# Fitting an antibody to an HxlR family regulator

How does an antibody grip a surface where charged helices flank a proline-rich loop? Charges are costly to bury without partners, while the loop offers mostly small rings and exposed backbone. That is the problem at this site on an HxlR family transcriptional regulator from Actinomycetes. Every structure and binding effect here is computed rather than measured.

Target: MSTSRSYGDPSGIARSLDVVGERWGLLVVRDLLPGPKQFSDLLAGLPGISPNVLSKRLRELVEGGVVDYQDLGAPDRVRVYELTEWGRDLEPVLRHLEQWGQRAPLPPAGPPSR

Starting Fv: VH: EVQLLESGGGLVQPGGSLRLSCAASGFTFSKYIMTWVRQAPGKGLEWVSSIWRKGSSTYYADSVKGRFTISRDNSKNTLYLQMNSLRAEDTAVYYCAKIALGSSSGHGLDLWGRGTLVTVSS VL: DIQMTQSPSSLSASVGDRVTITCRASQSVYDFLNWYQQKPGKAPKLLIYAASKLQSGVPSRFSGSGSGTDFTLTISSLQPEDFATYYCQQYYTYPRTFGQGTKLEIK

Predicted complex (target, then binder):
């Protein structure tokens, strides 16, 4: 594990941030709560993310044990990302973050919602 | 032809057990999350249980947790629901359904069987 | 658990009418909401997924809208074959939950 990606703090919060704290990270988790998605589905559901950033976030989440990557094979050669059981335990965290975030300022008007 | 076919329904006394099967054909069964949904006579739809492709990730409605066990045999393209300690309120038509993959249908239940009737009565 | 409440429970309408059915979630489900149609004696059929996307083979008179907690299904010009019960379903989290259904009767 690269030392440039860790706070070096043993607390549960800091260790959580080491895994899911990068920009877009928790939004990827949120969008995987329904079930497995292909890269293109995740990209379409997160307006403003670049393909390179999404690819990096997914790799980090896979290496961190939050997301599984699977090749479903023929006939489609479909490759999907889905949450592990540990990744799904983030659902209550996201719910509380949603509630807390309701007090944050609305973003500027922009493209149609995700 | 793509289809799901349930079997194993019938009449059973309260406290009894029953095992439902769902035979899948025409698609690669092992790729899909599978689901049981039930509908009591004259009532709405109730999600019962889902099982992920690996078979070890299972989810249950509170009303059946501890009594029902979902399982699958990917080599036989078959989904199962073991129902124990049956109650009158478990009386329903039980549907087997497939969760869609990819962008073509989101994660909707895009394929359903015809259903099998389970009646729990003295 | 996320509870889904549909409104109305039933309605009658004439062929050609515009019909709107609503679904409210007890907490945000973002756009992870499906609509199903069920005719008597048949299994349900997926109509709309991701709140607003039309399933293949579904007539274009059906549309869905909404996000977060409030969703609508609209039939723009009711046809005789649209007599059915309609269900919303959240697929954001487990347990999955359905609305109680809306029975649509043709006058």
């Amino acid at each position: 594990m690269s030392t440039s990606r860790s706070y070096g703090d043993p607390s549960g919060i800091a260790r959580s941030l080491d895994v899911v704290g990068e920009r877009w990270g928790l939004l990827v988790v949120r969008d995987l709560l329904p079930g497995p998605k292909q890269f293109s589905d995740l990209l379409a559901g997160l307006p403003g993310i670049s393909p390179n950033v999404l690819s990096k976030r997914l790799r980090e989440l896979v290496e961190g044990g939050v997301v599984d990557y699977q090749d479903l094979g023929a006939p489609d050669r479909v490759r999907v990302y889905e949450l592990t059981e540990w990744g799904r335990d983030l659902e209550p965290v996201l719910r509380h973050l949603e509630q807390w975030g309701q007090r944050a300022p609305l973003p500027p008007a922009g493209p149609p919602s995700r | 032809e793509v289809q799901l076919l349930e079997s194993g329904g019938g009449l059973v006394q309260p406290g009894g057990s029953l095992r439902l099967s769902c035979a899948a054909s025409g698609f690669t069964f092992s790729k899909y999350i599978m689901t049981w949904v039930r509908q009591a006579p004259g009532k709405g739809l109730e999600w019962v249980s889902s099982i992920w492709r690996k078979g070890s990730s299972t989810y249950y409605a509170d009303s059946v947790k501890g009594r029902f066990t979902i399982s699958r045999d990917n080599s036989k393209n078959t989904l199962y629901l073991q129902m124990n300690s049956l109650r009158a309120e478990d009386t329903a038509v039980y549907y087997c359904a497939k969760i869609a993959l990819g962008s073509s249908s989101g994660h909707g239940l895009d394929l359903w069987g015809r259903g099998t009737l389970v009646t729990v009565s003295s | 658990d996320i509870q889904m409440t549909q409104s109305p429970s039933s309605l009658s309408a004439s062929v050609g009418d515009r019909v709107t059915i609503t679904c409210r979630a007890s907490q945000s489900v973002y756009d992870f909401l499906n609509w199903y149609q069920q005719k008597p004696g048949k299994a349900p059929k997926l109509l709309i997924y991701a709140a607003s996307k039309l399933q293949s083979g579904v007539p274009s008179r059906f549309s869905g809208s909404g996000s977060g907690t409030d969703f609508t299904l609209t039939i723009s010009s009711l046809q005789p074959e649209d007599f059915a019960t309609y269900y919303c379903q959240q697929y954001y989290t487990y347990p999955r939950t359905f609305g109680q259904g809306t029975k649509l009767e043709i006058k």

HC and LC mark the antibody's heavy and light chains, and residues without a prefix belong to the target. Numbering is sequential along each chain. The parent is the best design so far, and it stays in place until a trial beats it.

## Trial 1: LC F32W

Following LC F32W, the antibody is predicted to bind less tightly. The phenylalanine rests against D31 and P34. Tryptophan keeps both and reaches R30, but LC Y30 loses its packing against E98, so the larger ring may disturb its neighbour.

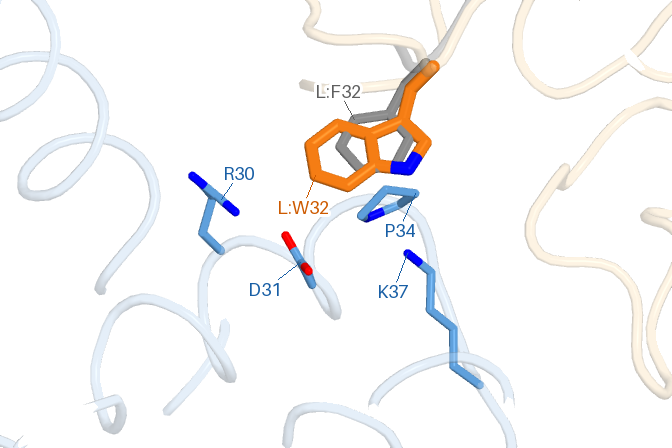
LC F32W beside R30, D31, P34 and K37, with the old side chain gray, the new one orange and target residues blue. Here and below, any dashes link polar atoms that lie close in one sampled model; a bond that most other predictions lack is treated as absent in the text.

## Trial 2: HC Y59F, LC Y30N and LC Y91K

When these three swaps are applied, predicted binding weakens sharply. In the parent, HC Y59 hydrogen-bonds to R88, LC Y30 lies against R30 and bonds to E98, and LC Y91 touches P34. The variant cannot be placed reliably, and no single swap can be blamed.

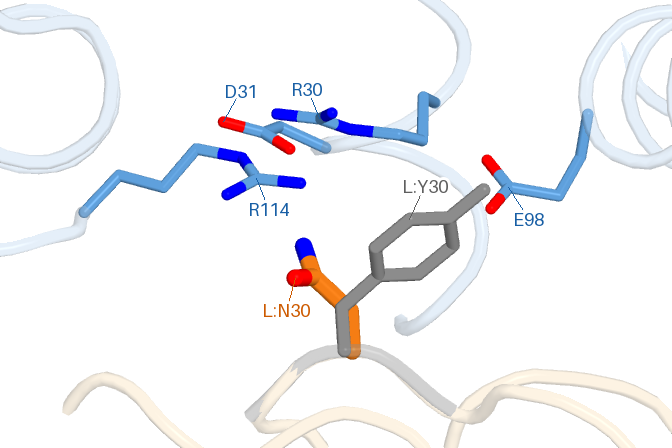
LC Y30N, overlaid on the parent's pose, with R30, D31, E98 and R114.

## Trial 3: HC H107V and LC D31E

Computed binding after HC H107V and LC D31E is greatly reduced. The histidine lies along P34, G35 and K37 and bonds to the P36 backbone, whereas LC D31 only grazes R114. Valine's side chain cannot hydrogen-bond, a plausible cause, but there is no trustworthy model of this complex.

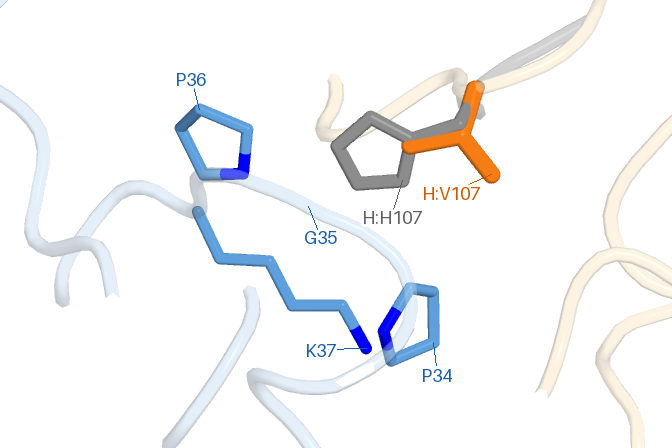
HC H107V with P34, G35, P36 and K37.

## Trial 4: HC K31N and LC Y91I

For the variant with HC K31N and LC Y91I, predicted binding is stronger than the parent's. Asparagine stays against L72 and trades lysine's bonds to the G73 and A74 backbone for one to D76. Isoleucine only brushes P34, where tyrosine packs properly.

Elsewhere, HC Y32 gains a bond to D76, HC S103 bonds to Q38, and HC L101 meets L72. The heavy chain seems to settle better, though either swap could be responsible. Both carry forward.

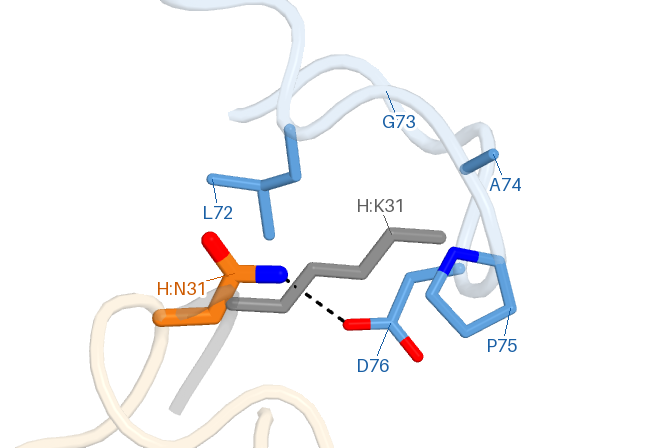
HC K31N with L72, G73, A74, P75 and D76.

## Trial 5: LC I91F

Following LC I91F, the antibody is expected to hold less tightly. The ring restores packing against P34, but LC R96 loses both its own P34 contact and its bond to the L33 backbone. An aromatic here may compete with that arginine for room.

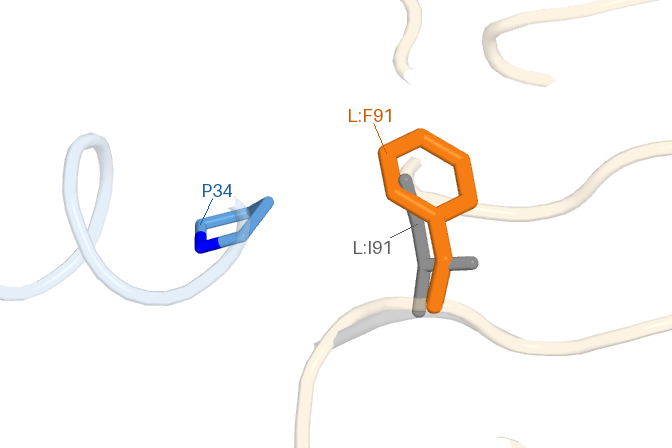
LC I91F with P34.

## Trial 6: LC Y92W

When LC Y92W is applied, modelled binding strengthens. Tyrosine touches R30 and L33. Tryptophan keeps these, extends to P34, L94 and R95, and hydrogen-bonds to the R30 backbone, while LC Q27 gains a bond to Q99. The indole probably suits this patch because it combines a broad nonpolar face with an NH donor. This becomes the parent.

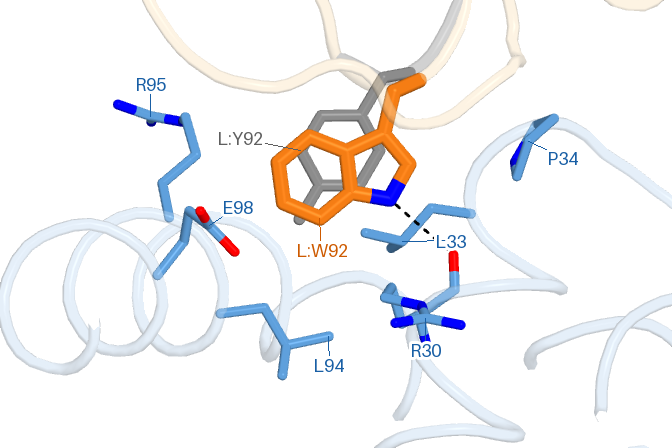
LC Y92W with R30, L33, P34, L94, R95 and E98.

## Trial 7: LC D31S and LC W92F

Predicted binding after LC D31S and LC W92F is reduced. Phenylalanine reaches only R30 and L33 and makes no backbone bond. Serine gives up the salt bridge that LC D31 forms with R114 in this parent. HC W52 also leaves G35, and LC Q27 leaves Q99. Both swaps may contribute.

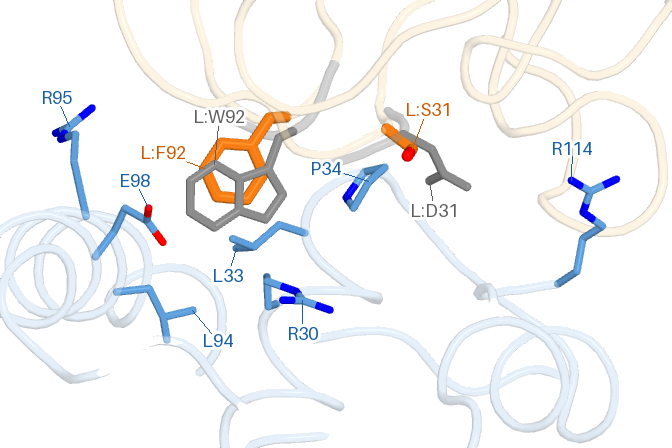
LC W92F and LC D31S with R30, L33, P34, L94, R95, E98 and R114.

## Trial 8: LC F32A

The LC F32A variant is computed to bind more weakly than the parent. Phenylalanine covers D31, P34 and R114, while alanine scarcely reaches P34. LC I91 picks up that proline, but LC Y30 again loses its E98 packing. With both larger and smaller residues faring worse, phenylalanine looks well sized.

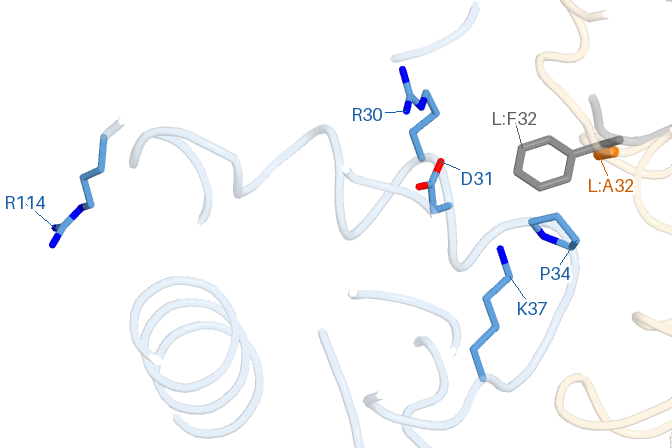
LC F32A with R30, D31, P34, K37 and R114.

## Trial 9: HC H107G

Following HC H107G, the antibody is predicted to bind less tightly. Glycine abandons the packing from P34 through K37 and the bond to the P36 backbone. A salt bridge gained between HC K54 and D68 apparently cannot compensate.

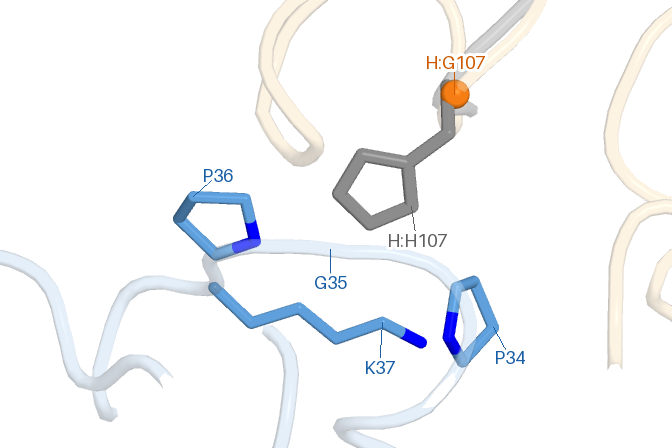
HC H107G with P34, G35, P36 and K37.

## Trial 10: HC H107R

With HC H107R applied, binding is expected to weaken greatly. Arginine holds none of histidine's loop contacts. Its length, or its charge near K37, may be unwelcome, but the contacts alone do not explain why the penalty exceeds glycine's.

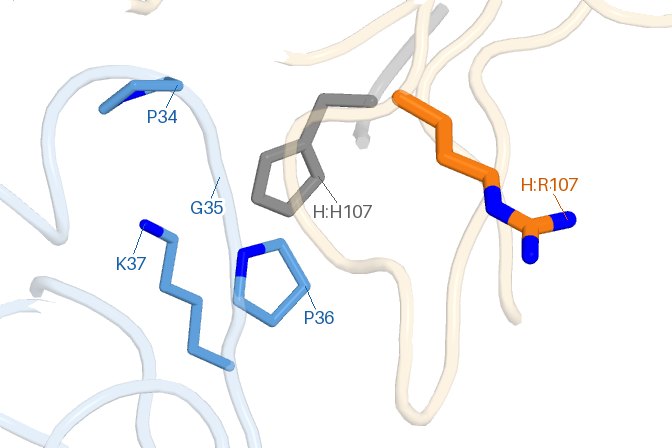
HC H107R with P34, G35, P36 and K37.

## Trial 11: HC S103G, HC H107N and LC T93I

Predicted binding after these three swaps is improved. Asparagine preserves the P34 and G35 packing and the P36 backbone bond, and adds a bond to K37. Glycine exchanges serine's Q38 bond for one from its own backbone to D41. Isoleucine, like threonine, rests on E91 and R95.

Nearby, HC Y32, HC L101 and LC I91 gain packing against D76, P36 and P34 respectively, while LC Q27 releases Q99 and LC W92 releases R95. The credit cannot be divided, and all three swaps carry forward.

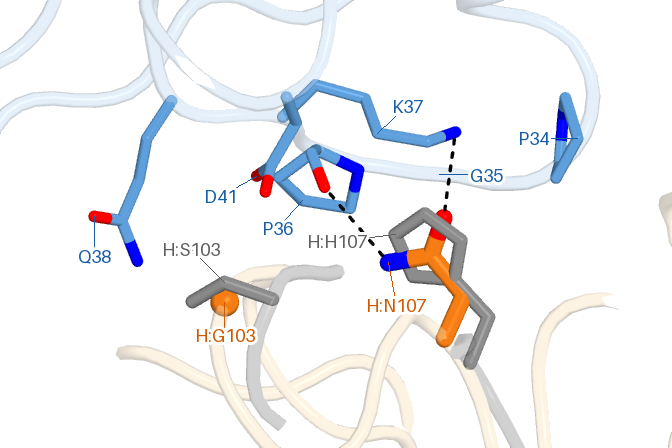
HC H107N and HC S103G with P34, G35, P36, K37, Q38 and D41.

## Trial 12: HC L101G and HC N107Y

For the variant with HC L101G and HC N107Y, modelled binding is weaker than the parent's. Tyrosine loses the K37 bond but covers the loop and bonds to the G35 and P36 backbone. Glycine removes leucine's bridge between P36 and L72, and the links from HC Y32 to D76 and HC G103 to D41 vanish. The missing leucine seems the likelier cause, though it is not tested alone.

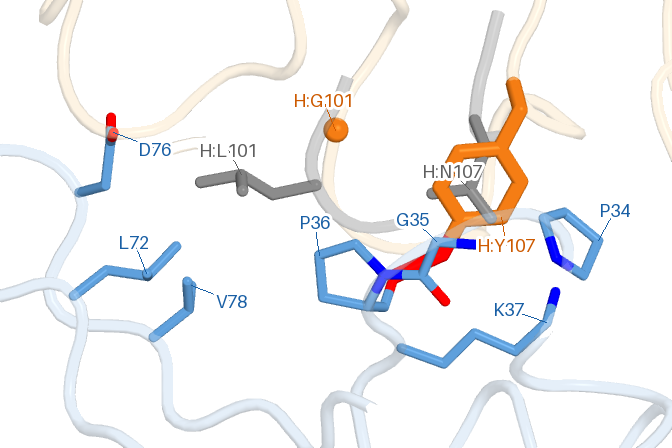
HC N107Y and HC L101G with P34, G35, P36, K37, L72, D76 and V78.

## Trial 13: LC I93K

Following LC I93K, the predicted grip loosens. Isoleucine lies against E91 and R95; lysine forms a salt bridge with the first but brings its positive charge near the second. Although HC N107 gains a G35 backbone bond, LC W92 loses its R30 backbone bond and its packing against P34 and L94. Repulsion and a disturbed neighbour probably outweigh the new ion pair.

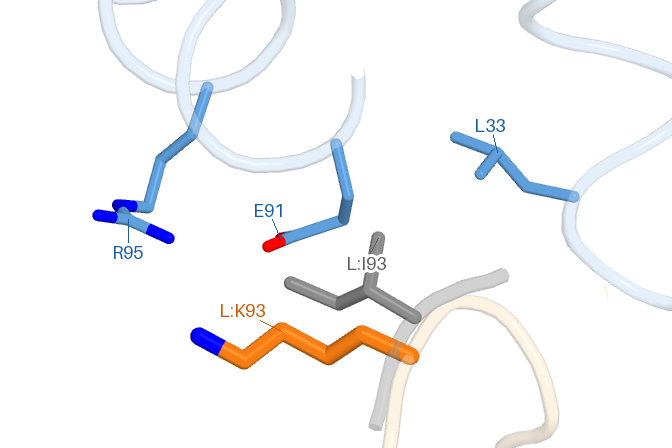
LC I93K with L33, E91 and R95.

## Trial 14: HC I33V, HC G102K and LC I91P

When these swaps are applied together, computed binding falls steeply. The shorter valine loses P36, and proline keeps only a glancing touch on P34. Lysine merely skims Q38 and V78, offering little more than glycine. HC N107 also loses its G35 packing and P36 bond, and HC Y32 its D76 packing. The hold on the loop appears to fray at several points.

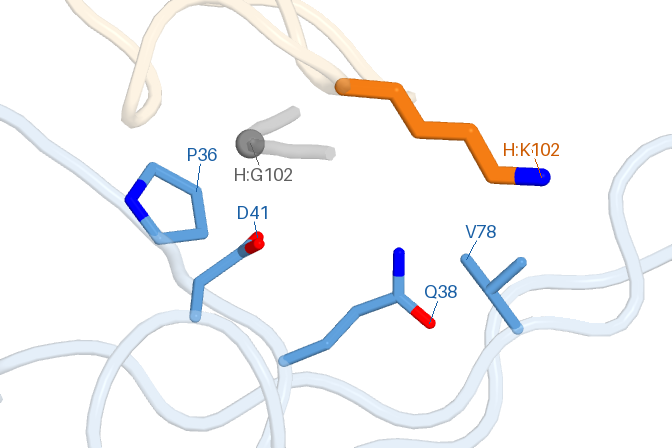
HC G102K with P36, Q38, D41 and V78.

## The resulting design

The best design comes from trial 11 and is predicted to bind far better than the start. It carries HC K31N, HC S103G, HC H107N, LC Y91I, LC Y92W and LC T93I.

Final Fv: VH: EVQLLESGGGLVQPGGSLRLSCAASGFTFSNYIMTWVRQAPGKGLEWVSSIWRKGSSTYYADSVKGRFTISRDNSKNTLYLQMNSLRAEDTAVYYCAKIALGGSSGNGLDLWGRGTLVTVSS VL: DIQMTQSPSSLSASVGDRVTITCRASQSVYDFLNWYQQKPGKAPKLLIYAASKLQSGVPSRFSGSGSGTDFTLTISSLQPEDFATYYCQQIWIYPRTFGQGTKLEIK

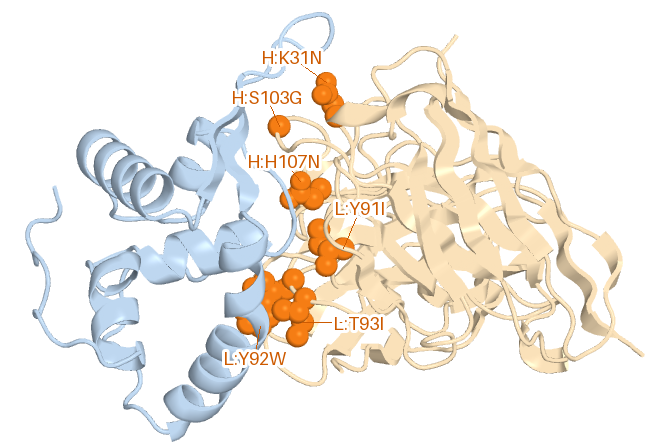
The whole final complex, with the target pale blue, the antibody pale orange and side chains that differ from the start as orange spheres.

## What this target wants

The predictions favor surrounding the P34 to K37 loop with nonpolar packing and hydrogen bonds to its backbone. HC I33 and HC L101 meet P36, while LC F32 and LC I91 meet P34. LC R96 and a compact polar residue at HC 107, asparagine or histidine, supply the bonds.

On the helices, they favor tryptophan at LC 92, the only gain isolated by a single swap, with LC Y30 facing E98 and an uncharged LC 93 beside E91 and R95. The favored model also gives the charged rim polar partners: HC N31 and HC Y32 for D76, HC R53 for E82, HC Y59 for R88, and the HC G103 backbone for D41.

They disfavor tryptophan or alanine at LC 32, phenylalanine at LC 91, lysine at LC 93, and glycine or arginine at HC 107. In these models, an added contact often fails to pay when a neighbour loses its own.